# Antibody substitutions against an ArsR/SmtB family transcription factor

The target is an ArsR/SmtB family transcription factor from Micrococcales, possibly a single domain of it: MSAEELPIAQACIPTTVEAISIEAATEMSIVFKALTDPLRVRMLAAIASDSRGECCVCDLAELANVSQPTVSHHLRVLKDSGLVTSQRRATWVWYRLAPGREPTVSTLLTILNARPVPANARTSA

The starting antibody Fv, numbered sequentially along each chain: VH: QVQLQQSGPGLVKPSQTLSLTCAISGDSVTSRYVIWNWIRQSPSRGLEWLGRIYYHSKWNNDYALSVKSRITINPDTSKNQFSLQLNSVTPEDTAVYYCARVDYKTRETESIWGQGTLVTVSS VL: DIQMTQSPSSLSASVGDRVTITCRASQTVEDVLAWYQQKPGKAPKLLIYAASNLKSGVPSRFSGSGSGTDFTLTISSLQPEDFATYYCQQSYNGSTFGQGTKVEIK

Co-folded model of the target and the binder:
Amino acid sequence: MSAEELPIAQACIPTTVEAISIEAATEMSIVFKALTDPLRVRMLAAIASDSRGECCVCDLAELANVSQPTVSHHLRVLKDSGLVTSQRRATWVWYRLAPGREPTVSTLLTILNARPVPANARTSA
Amino acid sequence: QVQLQQSGPGLVKPSQTLSLTCAISGDSVTSRYVIWNWIRQSPSRGLEWLGRIYYHSKWNNDYALSVKSRITINPDTSKNQFSLQLNSVTPEDTAVYYCARVDYKTRETESIWGQGTLVTVSS
Amino acid sequence: DIQMTQSPSSLSASVGDRVTITCRASQTVEDVLAWYQQKPGKAPKLLIYAASNLKSGVPSRFSGSGSGTDFTLTISSLQPEDFATYYCQQSYNGSTFGQGTKVEIK
């Protein structure tokens, strides 16, 4: 395709060699949409930081001071996004990070824990 | 390392109350994500779950419908035990009674049973 | 209460045979289903938890499958020590045992 009739398109041509694929952009979009709610961000952080690597719905509801149906709804959104998996054990439903998503979640939480830096310094966690 | 020690009478007269105790060593009756069960077994009915208790923010219990009107399961935290009371027994309540601990703290379920107590209901 | 129906009630088999035992729930129990083995005079022993997960120390010839209402315990090559009674148990809502399946020497 010739660019002689597309002047705006030439101004937006990236200089890096890697273009993000549609598949990768879709995955990122699903993940970010799942995290557009403050409660879901807090619950994902709690699951990722738990010493066992998993949290029960009932304990997350107590911690967040919200109803179990509300917590269950939000955890289902995180599960449908591929960030977490669940297991029922008798009366308890447990959520943990989905296999292979630990680095993604760690990176996201590092961004969320970033704080304004003092002059001439920046800390990322 | 967790062990369950059952105690109680092996003979109960009809219309009386069957009463058994399960003493716990190596764990607490209030352990989180642990369920304490009573189960019985007879040749005619096989294994029959009777009920359970567990502590999670509060004491919770569930009883099998077949015995719900007659059963009580209670914890005793000071003695680290839990008990079974079954009222108004008949000869059909003759069975080996088991207490059982099922631990759901991890992905692998742990199940530990007492040794069983034969209770005969007979005049 | 959720009813659990095991099939068959008993079976006769030889060492080396493949044995299949089924368990059907009256309503979904998801995967909250256990299989127990019981030998005469002893308390039941947990073999399979969460429908398909083999308990540590249980021989790999035992396997479980299914979810929802239909479940299967399979012994791929029966050994002399496997002659016992097998029970399924749901713990999704309260708990219920199946009636048991006695596996006998043919």

None of these binders has been made or tested, and every structure and binding effect is a prediction.

1. Problem: Heavy-chain Thr109, in CDR-H3, has no steady contact with the target. With T109I, would the complex be more or less stable than with the parent, the best design so far? Solution: About equally stable, by prediction. Isoleucine makes no steady contact either, so its extra hydrophobic surface probably goes unused. The starting design remains the parent.

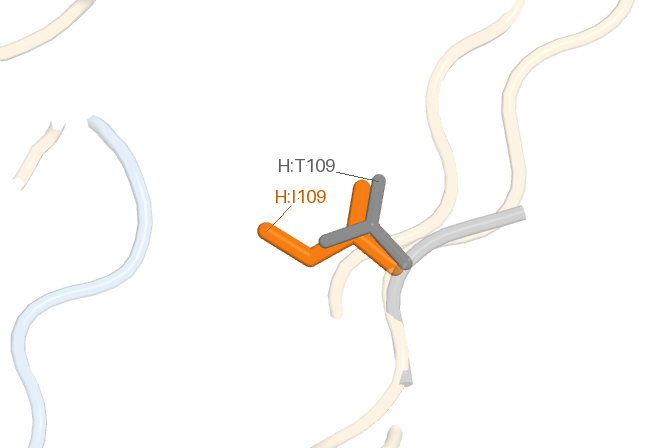
Heavy-chain T109I, with the old side chain gray and the new one orange; target residues, blue in these close-ups, are too distant to appear here. Each close-up shows one of several predicted models, with close polar atoms joined by dashes; a bond that most other predictions lack is treated as absent in the text.

2. Problem: Heavy-chain Tyr54, in CDR-H2, rests against target Thr91 and Trp92. Light-chain Tyr92, in CDR-L3, lies against target Arg88, with a backbone hydrogen bond. What does heavy-chain Y54R + light-chain Y92R do to the predicted strength of the complex? Solution: It weakens it. Heavy-chain Arg54 hydrogen-bonds to target Thr91, but heavy-chain His56 loses hold of target Trp92. Light-chain Arg92 drops the backbone bond and brings a positive charge beside target Arg88. Either substitution could be responsible, and neither is kept.

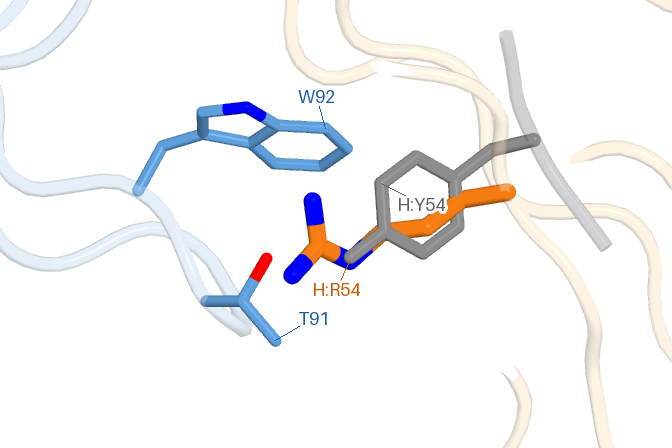
Heavy-chain Y54R beside target Thr91 and Trp92.

3. Problem: Heavy-chain Tyr33, in CDR-H1, nestles against target Cys56, Trp92 and Trp94 and hydrogen-bonds to Asp59. Heavy-chain Arg107, in CDR-H3, touches target Arg89 and the similarly charged Arg96. Would the Y33L + R107E variant be expected to bind less well than the parent? Solution: Yes, less well. Leu33 keeps the nonpolar contacts without the hydrogen bond. Glu107 forms a salt bridge with target Arg96 but approaches target Glu54, trading one repulsion for another. Heavy-chain Tyr104 also loses its backbone bond to target Arg89. These costs may outweigh the salt bridge, and the parent stays.

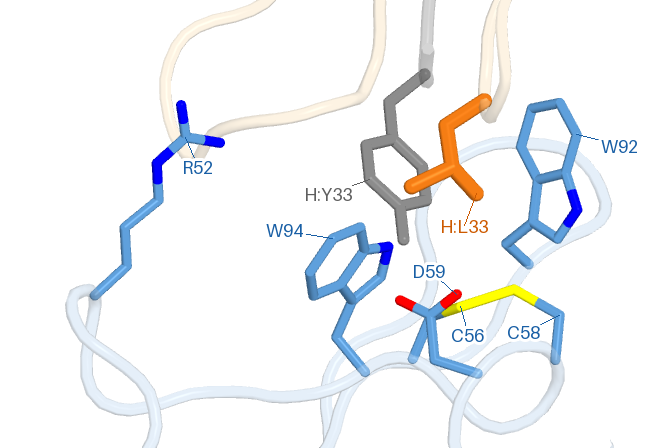
Heavy-chain Y33L among target Arg52, Cys56, Cys58, Asp59, Trp92 and Trp94.

4. Problem: Heavy-chain Tyr54 sits against target Thr91 and Trp92. Does Y54R alone compromise predicted binding? Solution: Yes, it compromises it. Arginine again hydrogen-bonds to target Thr91, and heavy-chain His56 again loses its packing and hydrogen bond with target Trp92. Light-chain Tyr92 loses its backbone bond to target Arg88 too. The aromatic ring probably supports the arrangement around the tryptophan better than a flexible, charged side chain does. Tyrosine stays.

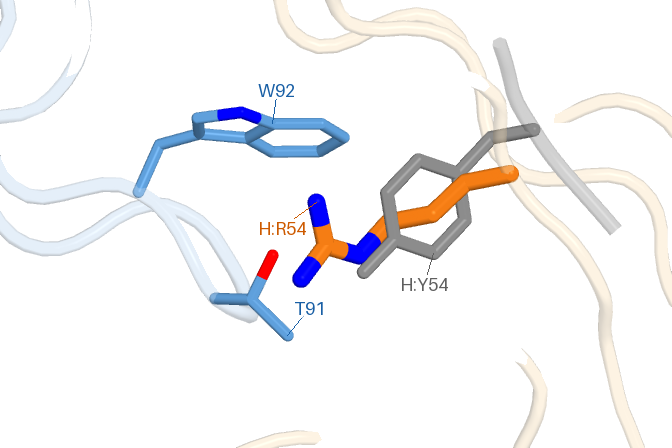
Heavy-chain Y54R as a single substitution, with target Thr91 and Trp92.

5. Problem: Heavy-chain Tyr33 meets target Cys56, Asp59, Trp92 and Trp94, while heavy-chain Arg107 meets target Arg89 and Arg96. How does Y33F + R107P affect the computed favourability of binding? Solution: It goes up. Phe33 gives up the Asp59 hydrogen bond but keeps the nonpolar contacts and adds target Cys58. Pro107 fits against target Glu54 and Arg89 with no charge to repel, and may stiffen the loop. Heavy-chain Arg32 loses its salt bridge to target Glu62. The credit cannot be divided, and both substitutions enter the new parent.

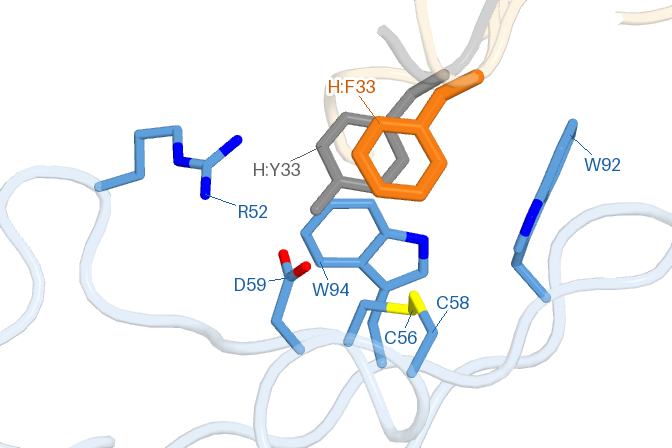
Heavy-chain Y33F surrounded by target Arg52, Cys56, Cys58, Asp59, Trp92 and Trp94.

6. Problem: Heavy-chain Arg32 forms a salt bridge with target Asp59, and heavy-chain Phe33, Tyr54 and Tyr104 all touch target Trp92. Tyr104 also contacts target Arg89 and Ala90. Is R32N + F33I + Y54W + Y104W a predicted upgrade? Solution: No, a large downgrade. The variant cannot be placed reliably on the target, so its contacts are unknown. Removing a charge while reshaping so much of the surface facing Trp92 may be too disruptive. The parent is unchanged.

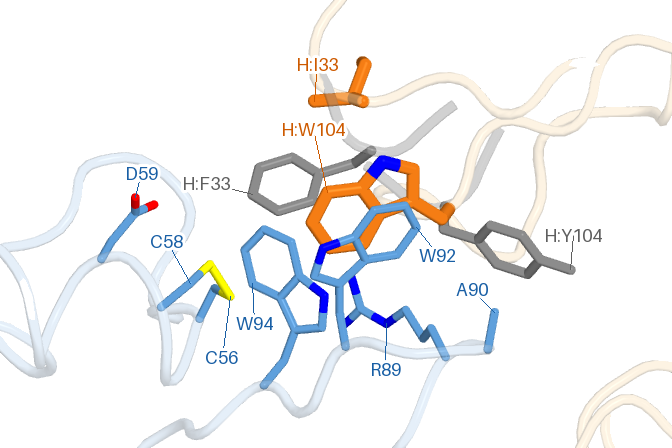
Heavy-chain Y104W and F33I laid onto the parent's pose, with target Cys56, Cys58, Asp59, Arg89, Ala90, Trp92 and Trp94.

7. Problem: Heavy-chain His56, in CDR-H2, leans on target Cys58 and Trp92, and light-chain Tyr92 holds target Arg88. With heavy-chain H56I + light-chain Y92Q, would the modelled complex be more or less stable? Solution: Far less stable. No dependable binding arrangement emerges. Both substitutions remove flat rings from the interface, which may matter, but their effects cannot be separated. Both are discarded.

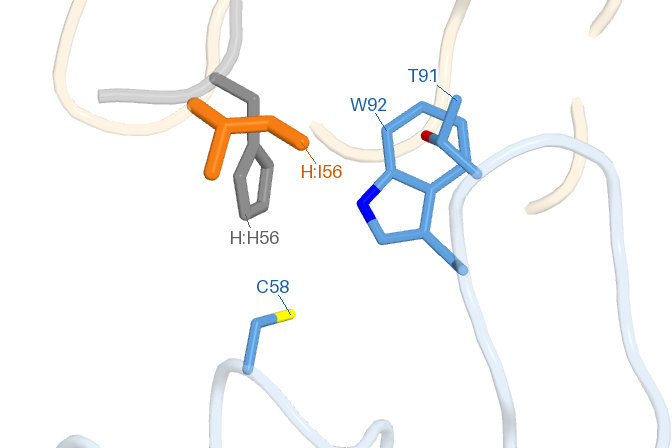
Heavy-chain H56I near target Cys58, Thr91 and Trp92.

8. Problem: Heavy-chain Ile35, in CDR-H1, touches target Trp92. What does I35R do to the predicted strength of the complex? Solution: It weakens it greatly, leaving the binder's position uncertain. A likely explanation is that this nonpolar spot cannot accommodate a long, charged side chain that needs water or an acidic partner. The parent keeps isoleucine.

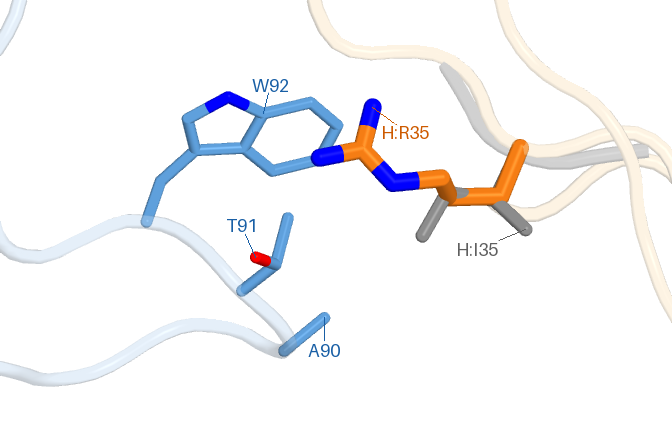
Heavy-chain I35R laid onto the parent's pose, beside target Ala90, Thr91 and Trp92.

9. Problem: Heavy-chain Tyr104, in CDR-H3, lies across target Arg89, Ala90 and Trp92, with a backbone hydrogen bond to Arg89. Would the Y104V variant be expected to bind less well than the parent? Solution: Yes, less well. Valine keeps the backbone bond but no longer reaches Ala90. Nearby, heavy-chain Lys105 gains contacts with target Arg52 and Trp94, while heavy-chain Thr106 loses its backbone bond to target Arg89. Valine probably covers too little of the surface that the ring fills, and it is not kept.

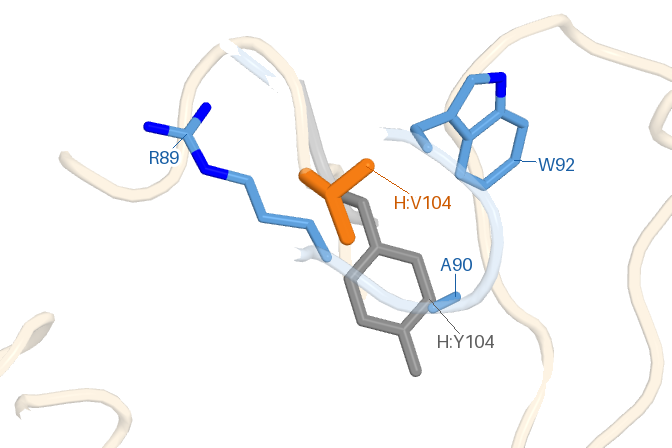
Heavy-chain Y104V against target Arg89, Ala90 and Trp92.

10. Problem: Heavy-chain Ile35 has target Trp92 as its partner. Does I35M compromise predicted binding? Solution: No, it is an improvement. Methionine keeps that contact and reaches target Ala90 as well. Heavy-chain Lys105 gains backbone bonds to target Arg52 and Arg89 and touches Trp94, while heavy-chain Thr106 loses its bond to target Arg89. Methionine plausibly suits the site by offering reach and flexibility without arginine's charge. This variant becomes the parent.

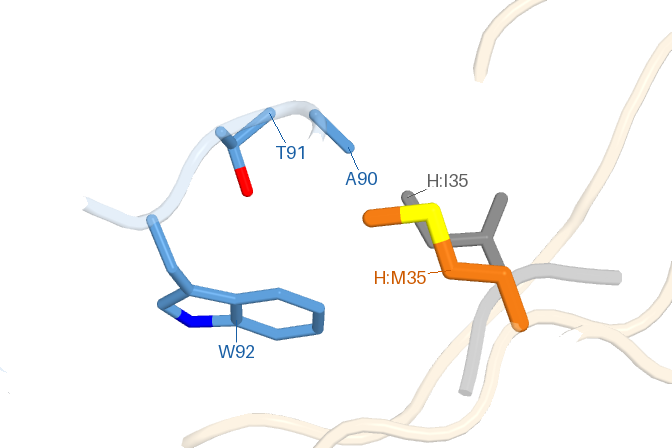
Heavy-chain I35M beside target Ala90, Thr91 and Trp92.

11. Problem: Heavy-chain His56 contacts target Cys58 and Trp92, and heavy-chain Tyr104 spans target Arg89, Ala90 and Trp92. How does H56I + Y104N affect the computed favourability of binding? Solution: It goes down sharply. Ile56 keeps histidine's partners and adds target Glu62. Asn104 hydrogen-bonds to target Thr91 and Trp94 but leaves Arg89 and Ala90. New polar bonds may be poor compensation for the tyrosine ring, although H56I, also present in variant 7, could share the blame. The parent stands.

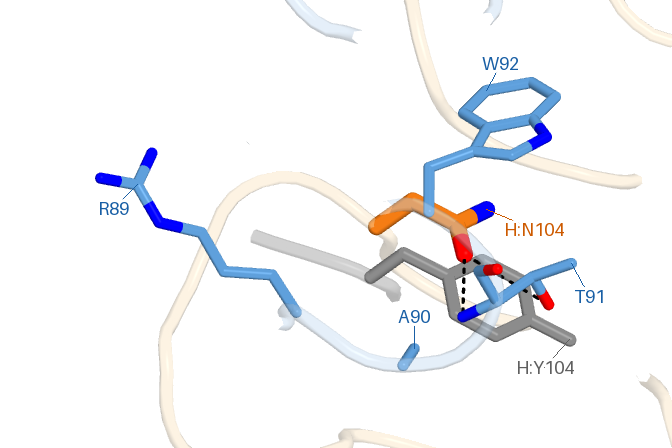
Heavy-chain Y104N with target Arg89, Ala90, Thr91 and Trp92, the parent laid onto the variant's pose.

12. Problem: Heavy-chain Phe33 sits among target Cys56, Cys58, Trp92 and Trp94. Light-chain Glu30 and Asp31, in CDR-L1, only graze target Arg88, which light-chain Tyr92 contacts directly. Is heavy-chain F33I + light-chain E30Y + D31Q + Y92F a predicted upgrade? Solution: No, a steep downgrade, with no trustworthy model of the complex. Losing the ring at heavy-chain 33 could hurt, as could removing negative charge near target Arg88, but neither is isolated. Nothing carries forward.

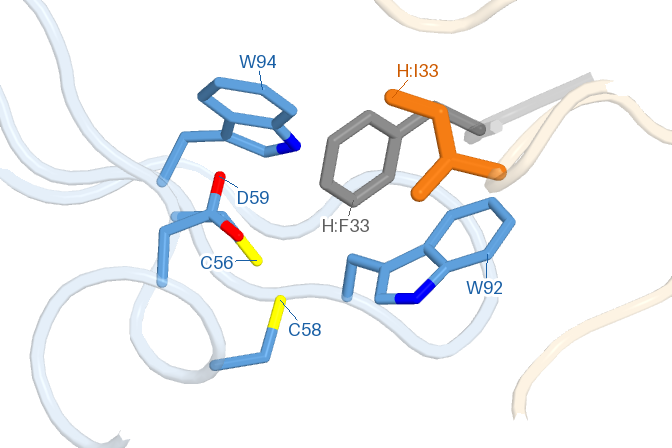
Heavy-chain F33I laid onto the parent's pose, among target Cys56, Cys58, Asp59, Trp92 and Trp94.

13. Problem: Heavy-chain Thr106 touches target Arg52, and heavy-chain Glu108 forms a salt bridge with it. Heavy-chain Thr109 and light-chain Asn93 have no steady partners. With heavy-chain T106S + E108I + T109I + light-chain N93D, would the modelled complex be more or less stable? Solution: Less stable. Ser106 makes a backbone bond to target Arg89 and Ile109 settles against it, while Ile108 and Asp93 find no lasting contact. The salt bridge disappears, and heavy-chain Lys105 loses its hold on target Arg89 and Trp94. Those losses may outweigh the gains, and the parent is retained.

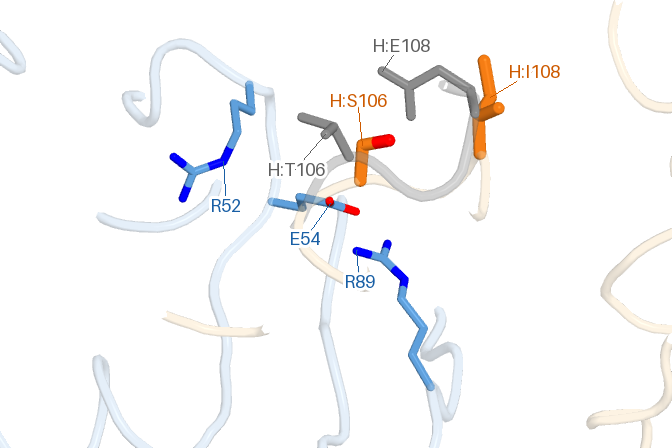
Heavy-chain T106S and E108I near target Arg52, Glu54 and Arg89.

14. Problem: Heavy-chain Arg52 brushes target Ala90 and Thr91, and light-chain Ser91 brushes Ala90. Heavy-chain Lys105 makes backbone bonds to target Arg52 and Arg89 and touches Trp94, while heavy-chain Thr109 has no steady partner. What does heavy-chain R52P + K105S + T109I + light-chain S91E do to the predicted strength of the complex? Solution: It strengthens it. Pro52, Ser105 and Glu91 make little or no contact, but Ile109 lies against target Arg89. Heavy-chain Tyr104 and Thr106 gain backbone bonds to target Trp94 and Arg89, respectively. The Glu108 salt bridge is lost here too, so it appears dispensable. A better-seated CDR-H3, or less positive charge facing an arginine-rich surface, might explain the gain, though no single substitution can be credited. All are kept.

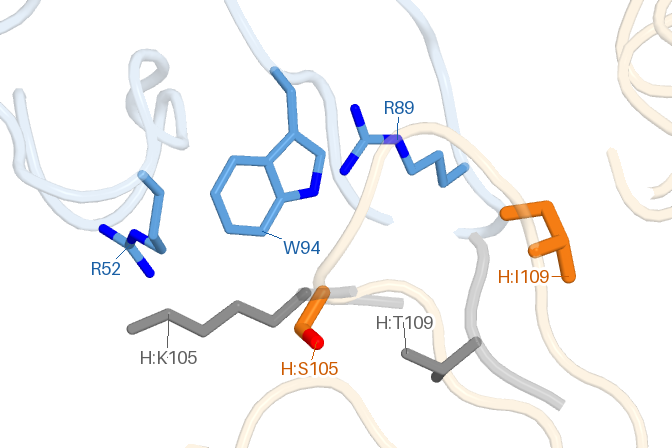
Heavy-chain K105S and T109I near target Arg52, Arg89 and Trp94.

Variant 14 is the best design overall, with a confidently modelled interface and far better predicted binding than the start. It carries heavy-chain Y33F + I35M + R52P + K105S + R107P + T109I and light-chain S91E.

Its sequence is: VH: QVQLQQSGPGLVKPSQTLSLTCAISGDSVTSRFVMWNWIRQSPSRGLEWLGPIYYHSKWNNDYALSVKSRITINPDTSKNQFSLQLNSVTPEDTAVYYCARVDYSTPEIESIWGQGTLVTVSS VL: DIQMTQSPSSLSASVGDRVTITCRASQTVEDVLAWYQQKPGKAPKLLIYAASNLKSGVPSRFSGSGSGTDFTLTISSLQPEDFATYYCQQEYNGSTFGQGTKVEIK

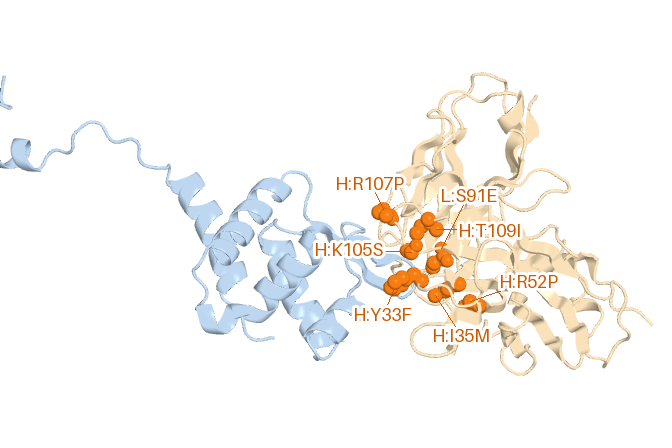
The final complex, with the target pale blue, the binder pale orange and side chains that differ from the start as orange spheres.

The predictions favor a binder that surrounds target Trp92 with rings and nonpolar side chains. Heavy-chain Phe33 also covers target Cys56, Cys58 and Trp94, and heavy-chain Tyr54, His56 and Tyr104 complete the ring cluster. Heavy-chain 35 does best with flexible, uncharged methionine. At the edge, heavy-chain Arg32 pairs with target Asp59.

Along the target strands, the models favor backbone hydrogen bonds from heavy-chain 104, 106 and 107 to target Gln87, Arg89 and Trp94. Uncharged heavy-chain Pro107 and Ile109 lie against target Arg89, and light-chain Val32 and Tyr92 hold target Arg88.

The clearest things to avoid, by these predictions, are arginine at heavy-chain 35 or 54 and a small side chain at heavy-chain 104. Replacing the rings at heavy-chain 33 or 56 with aliphatic residues, or changing light-chain Tyr92, also looks risky, though the evidence comes only from combined substitutions. A new hydrogen bond or salt bridge is not favored when it comes at the expense of packing around target Trp92.